Side-chain replacements in a nanobody against a YbaB/EbfC family protein

The target is a YbaB/EbfC family nucleoid-associated protein from an unclassified Microbacterium, and the sequence used may be one domain of it. The site is largely helical, with adjoining loops, and mixes hydrophobic and charged side chains.

Target sequence: MDDATSRAITAMHERIDAQIAQAQRLAEDSARLTAQVESTVVEVSSSDRTVTVRARPSGAVDEVALGPSAAERDPRVLGALITETVARAQRAAAERAVSEMAAILGADSPLVAETRAELERAFPGPRGGEGIRYS

Starting nanobody, the binder: EVQLVESGGGLVQPGGSLRLSCTTSTSSALLVNAGWYRQAPGKQRELVASIFGGTNTNYADSMKGRFTISRDNARNTVFLEMNNLTTEDTAVYYCNARIWRVLFGLKNYWGQGTQVTVSS

Co-folded model of the target and the binder:
Amino acid sequence: MDDATSRAITAMHERIDAQIAQAQRLAEDSARLTAQVESTVVEVSSSDRTVTVRARPSGAVDEVALGPSAAERDPRVLGALITETVARAQRAAAERAVSEMAAILGADSPLVAETRAELERAFPGPRGGEGIRYS
Amino acid sequence: EVQLVESGGGLVQPGGSLRLSCTTSTSSALLVNAGWYRQAPGKQRELVASIFGGTNTNYADSMKGRFTISRDNARNTVFLEMNNLTTEDTAVYYCNARIWRVLFGLKNYWGQGTQVTVSS
């Protein structure tokens, strides 16, 4: 067997081994992404801390907690504050999930870029400079 | 409510080729994972091919060299090109996708399946 044939066989084996290793890493990364997204909960408070919301990337709201000052608010004002805080919490949870996707797939991934664009269309920006807290 | 619709199945002779399509009712640009599985009568559903992150493919050992998974985001479609088919490839082929949806999170969807029959 000549040297050129031996080198070609060796190069093919190395490509096959690299493909197998890549497939294993991709399966692990897919499982990690799923687990991280499903365990993500983000907590956001209104600037005066009257309202605190816990939300998931799915849009699920796990909790709305009201501080002591809520009882002294006009109900219409409190309702608006809850609505705003829920939207900010949902956005923050989705942003966290997109960041985890980027950490796994890379910031330059076209999938990450397209997912970010979808997020920005769904949530065009927070209202004012409210105090958002991430855990 | 995302739907996956398979098409392109049918009857083919051994050595022949088929191209399966899986069309999503939403943008396929949001697919985190997509894949094809198959189930022959009396057997468990098995992975045929998958694509992660839009570019990274994985194939079951018995399909290597014969099948190709690809994606066309302009048509919201995932393809499975099947070549050199044998009677052992006879099965119902199912599309599967994991899709990120803003305000719905990461969801897993299955199509209804398309029959592939390889016989002379």

All structures and binding changes here are computed predictions, not laboratory measurements. Residues are numbered sequentially along each chain, without an antibody numbering scheme. Each mutant is made from, and compared with, the reference: the best design so far.

1. With Leu31Tyr + Val102Leu, the binder likely ranks below the reference. Leu31 in CDR1 only grazes target Leu111, whereas Val102 in CDR3 sits among target Glu118, Leu119, Ala122 and Phe123. The mutant has no reliable modelled pose. Both replacements add bulk, so crowding is plausible, but neither can be singled out.

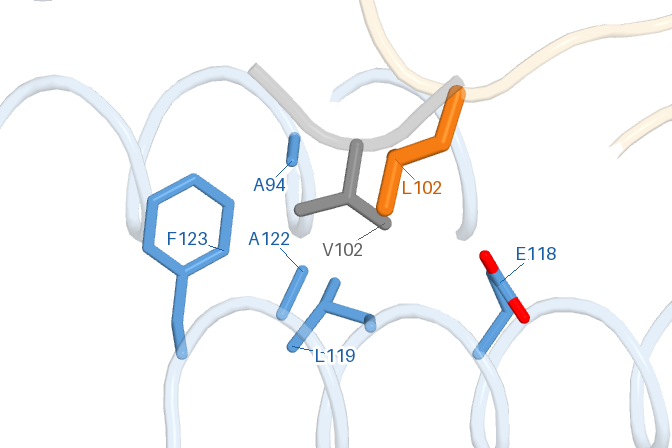
Val102Leu near target Glu118, Leu119, Ala122 and Phe123, with the old side chain gray, the new one orange and target residues blue. Each close-up shows one of several predicted models, with close polar atoms joined by dashes; the text counts only contacts that most of the models share.

2. On replacement of Leu30 by aspartate (Leu30Asp), predicted binding suffers. This CDR1 leucine lies against target Glu114, and the mutant cannot be placed with confidence. A carboxylate here would probably lose the nonpolar contact and be repelled by the glutamate.

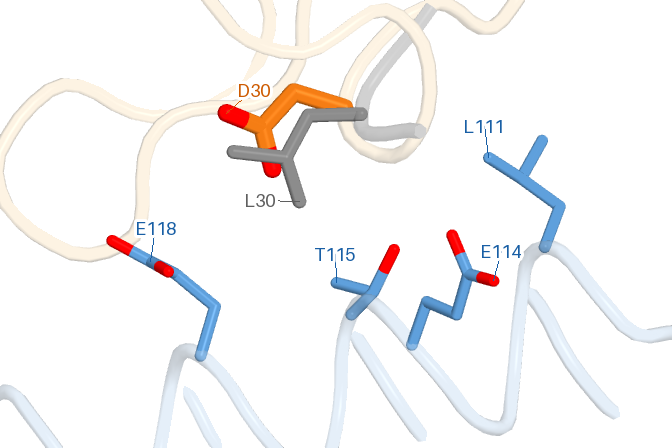
Leu30Asp beside target Leu111, Glu114, Thr115 and Glu118.

3. The Trp100Phe mutant shows far better predicted binding and becomes the reference. Trp100 in CDR3 occupies a mostly hydrophobic pocket formed by target Val37, Pro57, Ala94, Ala97, Met101 and Thr115. Phenylalanine keeps these contacts except Ala94, while binder Ser27 and Ala29 gain contact with target Glu114 and Pro110, respectively. The smaller ring may fit the pocket more easily and let CDR1 settle closer.

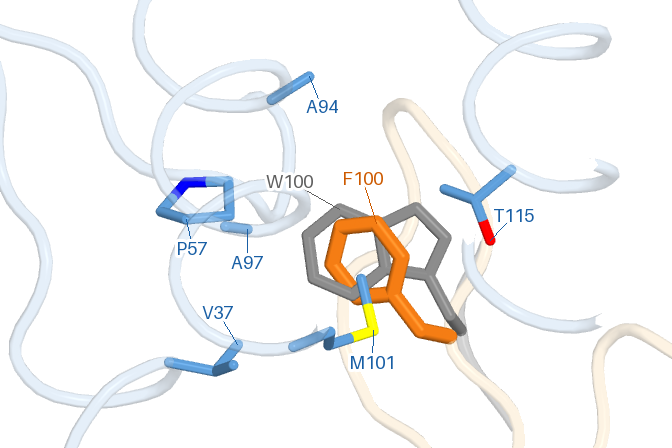
Trp100Phe among target Val37, Pro57, Ala94, Ala97, Met101 and Thr115.

4. Should Val32Ile + Asn56Arg be adopted, the target is expected to be held more tightly, so both are carried forward. In CDR1, Val32 only brushes target Leu33 and Leu111, but the longer isoleucine packs against them and Met101. In CDR2, Arg56 keeps the asparagine's contact with target Leu26 and adds a salt bridge to target Asp29. Either could outweigh the loss of contact between binder Ala29 and target Pro110.

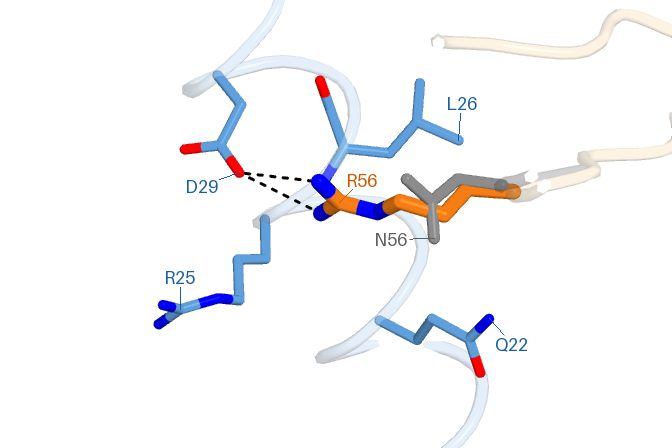
Asn56Arg near target Gln22, Arg25, Leu26 and Asp29.

5. Consider Leu30Ile + Phe52Leu. The pair greatly weakens predicted binding and is discarded. Leu30 rests on target Glu114 and Thr115, which isoleucine here scarcely reaches. Phe52 in CDR2 spans target Leu26, Asp29, Ser30, Ile104 and Leu105, and leucine gives up Ser30 and Ile104. Binder Asn58 gains target Ala23, but thinner packing in two loops at once may cost more.

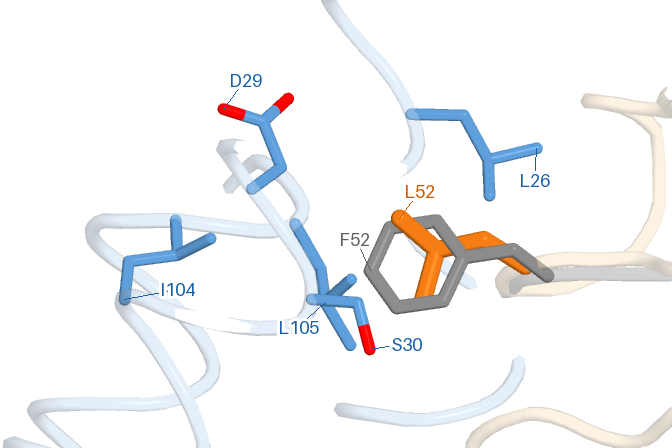
Phe52Leu near target Leu26, Asp29, Ser30, Ile104 and Leu105.

6. In the Leu30Ile + Leu31Ile + Gly54Val + Phe104Gly mutant, the binder's modelled hold is stronger, and this becomes the reference. Ile30 now packs against target Glu114, Thr115 and Glu118, while position 31 still only skims target Leu111. Val54 gives CDR2 a hydrophobic contact with target Pro110 and Leu111 that glycine lacked. In CDR3, Gly104 remains as marginal to target Ser58 as the phenylalanine was.

Elsewhere, binder Thr57 gains a backbone hydrogen bond to target Gln22 and framework Arg71 meets target Leu111, though some packing by binder Ile32, Phe100 and Leu106 is lost. No single replacement can take the credit.

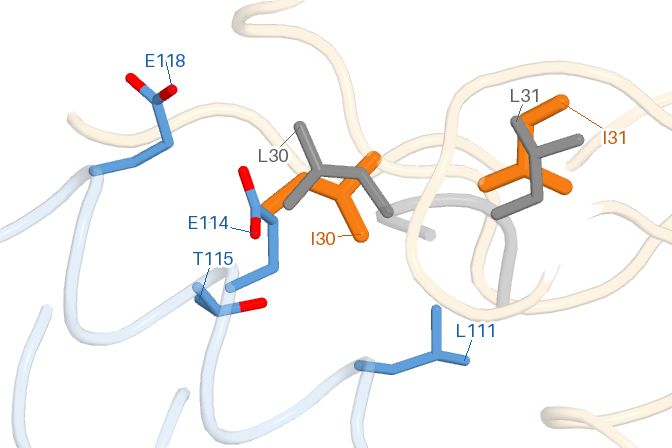
Leu30Ile + Leu31Ile beside target Leu111, Glu114, Thr115 and Glu118.

7. With Asn33Leu + Phe52Leu, the binder likely ranks above the reference, and both replacements are kept. Asn33 in CDR1 hardly engages target Ser30, whereas leucine packs against it. Leu52 covers less than the phenylalanine, retaining target Leu26 and Leu105, and binder Ile32 now reaches that Leu105 too. Phe52Leu also appears in the much poorer mutant 5, so its effect may depend on its neighbors: here the binder's new Leu33 takes over the Ser30 contact that the ring vacates.

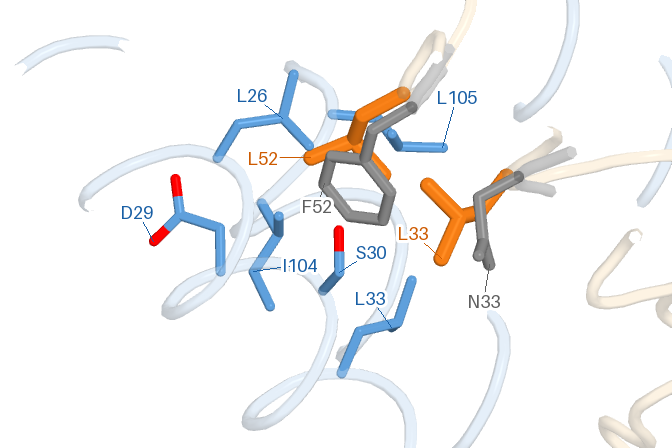
Phe52Leu + Asn33Leu near target Leu26, Asp29, Ser30, Leu33, Ile104 and Leu105.

8. On introducing Leu33Val + Leu52Phe + Arg56Asn + Arg98Lys, predicted binding suffers. Val33 still meets target Ser30, and Phe52 spreads across more of the target. However, Asn56 exchanges the salt bridge to target Asp29 for contact with Leu26, and Lys98 in CDR3 touches target Thr34 without the arginine's hydrogen bond. The lost polar interactions are a reasonable explanation, though neither is tested alone.

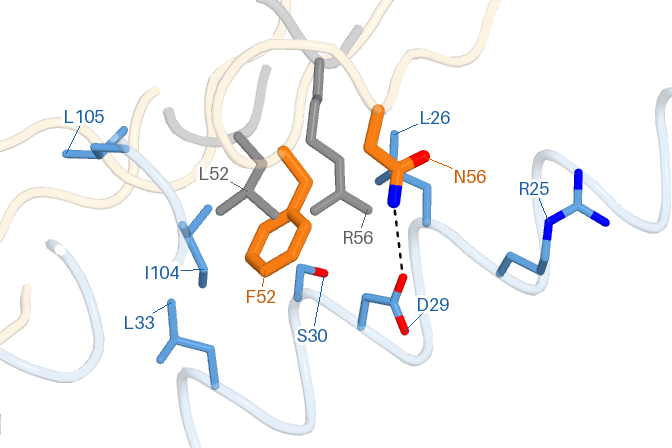
Leu52Phe + Arg56Asn near target Arg25, Leu26, Asp29, Ser30, Leu33, Ile104 and Leu105.

9. The Leu52Ile mutant shows poorer predicted binding. Leucine bridges target Leu26 and Leu105, whereas isoleucine keeps Leu26 and meets Asp29 instead. Binder Arg98 also stops packing against target Thr34. Since the two side chains are isomers, shape probably matters: branching nearer the backbone seems to leave the target's Leu105 out of reach.

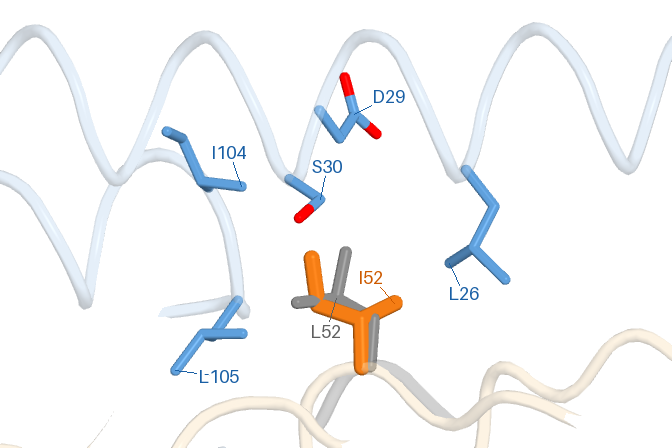
Leu52Ile near target Leu26, Asp29, Ser30, Ile104 and Leu105.

10. Should Leu52Asp + Gly104Phe be adopted, the target is predicted to be held far more weakly. No dependable pose emerges. Aspartate would put a negative charge between target Leu26 and Leu105, close to target Asp29, while phenylalanine restores bulk beside target Pro57 and Ser58. Earlier references carry Phe104, so the aspartate is the likelier cause, though it is not isolated.

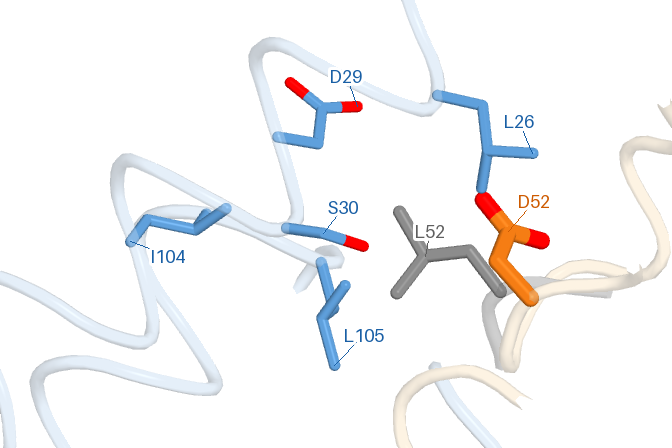
Leu52Asp near target Leu26, Asp29, Ser30, Ile104 and Leu105.

11. Consider Ser27Gly + Ser28Asp + Arg56Lys + Arg98Ala. Together they lower predicted binding, and the pose shifts. Both CDR1 serines lie at the fringe of target Glu118; Gly27 loses touch, and Asp28 brings a like charge against it. Lys56 keeps a positive charge but finds no stable partner, and Ala98 cannot hydrogen bond to target Thr34. Binder Leu52 loses its packing as Ile30 moves from target Glu114 to Leu105 and Leu111. Repulsion and the loss of both arginine anchors may each contribute.

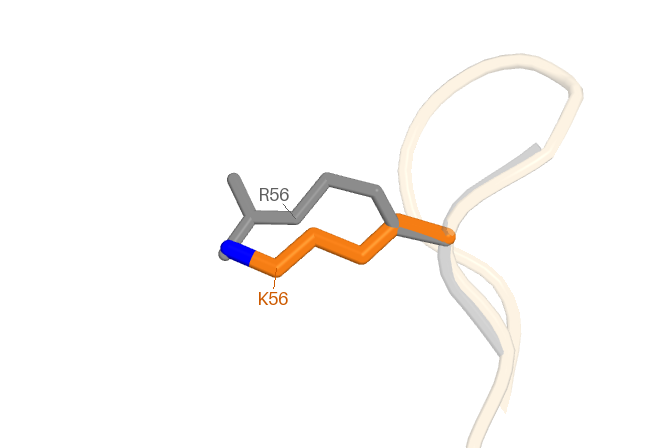
Arg56Lys, with the old binder laid onto the new pose and no target residue close enough to draw.

12. In the Ser28Asn mutant, the binder's modelled hold is essentially unchanged, and the reference stays. Both side chains make only glancing contact with target Glu118. A neutral polar exchange at the rim presumably has little to gain or lose.

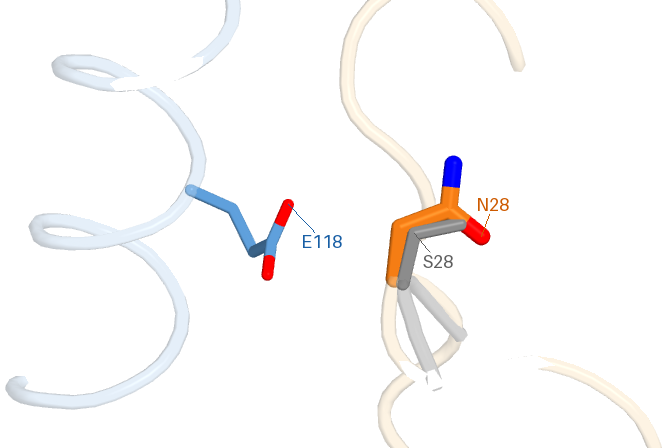
Ser28Asn beside target Glu118.

13. With Arg56Asn + Gly104Thr, the binder likely ranks far below the reference. Asn56 touches target Leu26 and hydrogen bonds to target Asp29, but the salt bridge is gone. Thr104 has only a faint contact with target Ser58. Binder Ile30, Leu52 and Val54 lose target Glu114, Leu105 and Pro110, respectively, despite small gains elsewhere. Either the lost charge or a side chain in place of the flexible glycine could unsettle the fit.

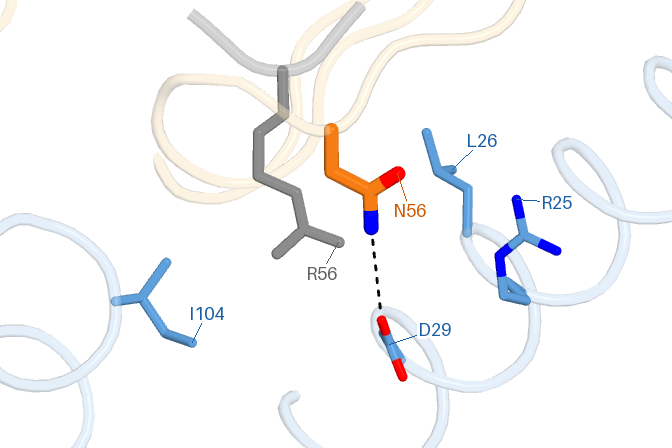
Arg56Asn near target Arg25, Leu26, Asp29 and Ile104.

14. On making Leu52Phe + Leu103Met, predicted binding is about the same, and neither is retained. Phe52 adds target Asp29, Ser30, Leu33 and Ile104 to the leucine's contacts. Met103 in CDR3 keeps target Gln90 and Phe123 and adds Gly59, while binder Phe100 loses target Val98. Both positions appear to accept another large hydrophobic residue, unless opposing effects cancel. Wider contact need not improve a design.

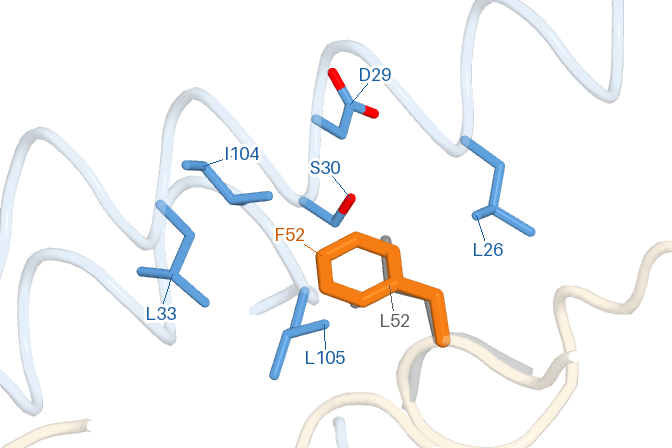
Leu52Phe near target Leu26, Asp29, Ser30, Leu33, Ile104 and Leu105.

15. The Ile32Met + Arg56Asp mutant shows poorer predicted binding. Methionine keeps target Met101 but loses target Leu105. Asp56 trades the salt bridge to target Asp29 for one to target Arg25. Binder Leu33 gains target Leu26 and Asp29, while binder Leu52, Asn58 and Arg98 lose packing. The new ion pair apparently cannot make up for this rearrangement.

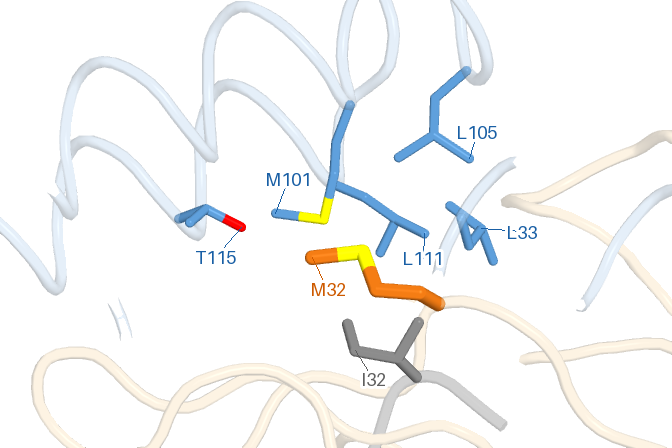
Ile32Met near target Leu33, Met101, Leu105, Leu111 and Thr115.

16. Should Ile31Glu + Val102Ile be adopted, the target is expected to be held far more weakly. Position 31 remains barely in reach of target Leu111, and Ile102 keeps the valine's contacts and adds target Ala94. These local changes do not explain so large a drop. However, binder Val54 and Arg71 both lose target Leu111, and binder Leu33 loses target Ser30. A charge beside the hydrophobic patch or extra bulk at position 102 may be responsible.

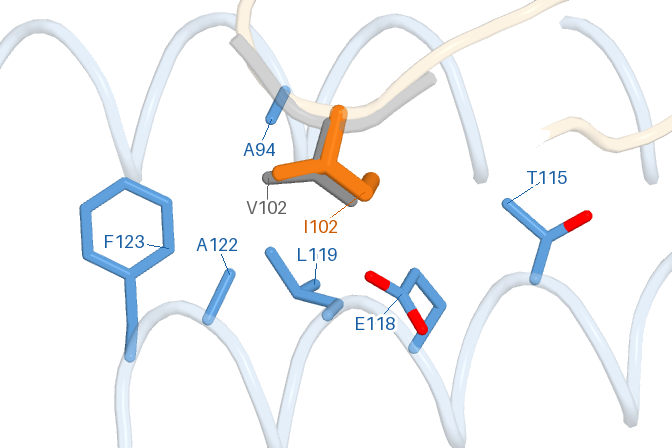
Val102Ile among target Ala94, Thr115, Glu118, Leu119, Ala122 and Phe123.

17. Consider Leu52Gln. It sharply reduces predicted binding. Glutamine leaves target Leu26 and only brushes target Ile104 and Leu105. Binder Asn58, Arg98 and Val102 also lose packing, although binder Leu33 reaches target Leu26 and Arg98 gains a hydrogen bond to target Ser30. Glutamine is close to leucine in size, so its polar amide is probably what suits this hydrophobic surface so poorly.

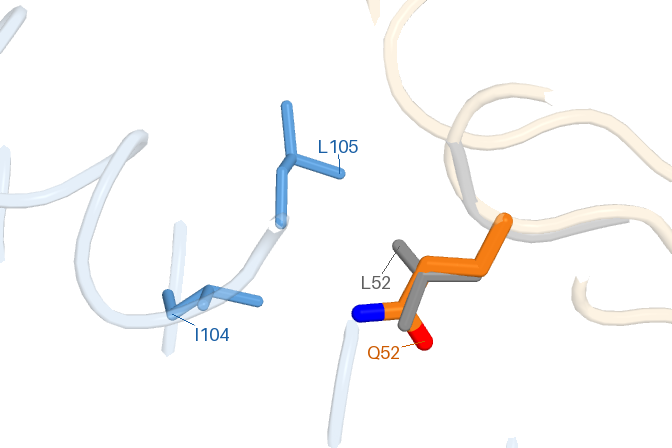
Leu52Gln near target Ile104 and Leu105, with the old binder laid onto the new pose.

The best design overall is mutant 7, which carries Leu30Ile + Leu31Ile + Val32Ile + Asn33Leu + Phe52Leu + Gly54Val + Asn56Arg + Trp100Phe + Phe104Gly. It is predicted to bind far better than the starting nanobody, with a confidently modelled interface.

Final sequence: EVQLVESGGGLVQPGGSLRLSCTTSTSSAIIILAGWYRQAPGKQRELVASILGVTRTNYADSMKGRFTISRDNARNTVFLEMNNLTTEDTAVYYCNARIFRVLGGLKNYWGQGTQVTVSS

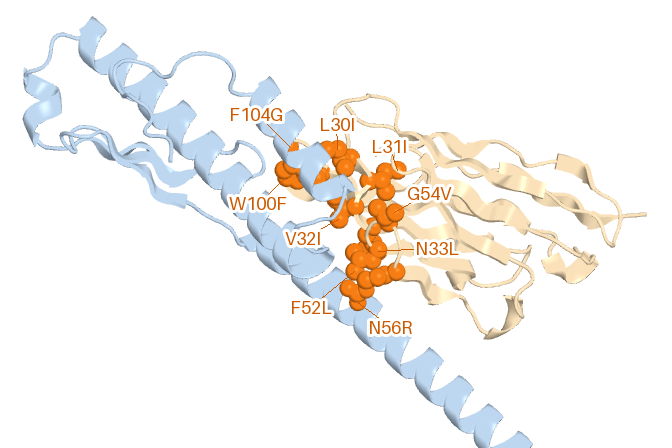
The whole final complex, with the target pale blue, the binder pale orange and side chains that differ from the start as orange spheres.

The predictions favor a hydrophobic interface in which shape matters more than size. In CDR3, the clearest preference is for phenylalanine over tryptophan at position 100, against target Val98, Met101 and Thr115. Beside it, binder Val102 and Leu103 cover target Phe123, and Leu106 lies on target Leu33 and Val37. Binder position 52 does best with leucine, or comparably phenylalanine, bridging target Leu26 and Leu105. Aliphatic residues at binder positions 30, 32, 33 and 54 extend the packing, although these were gained only in combination.

The favored polar anchors are binder Arg56, paired with target Asp29, and binder Arg98, hydrogen bonded to target Thr34; every mutant that removes either is predicted to be poorer, always with other replacements present. The predictions argue against aspartate at binder position 30, near the target's glutamates, and against polar residues or isoleucine at position 52. Less certainly, they discourage acidic residues at binder positions 28 and 31, enlarging Val102, and giving Gly104 a side chain again.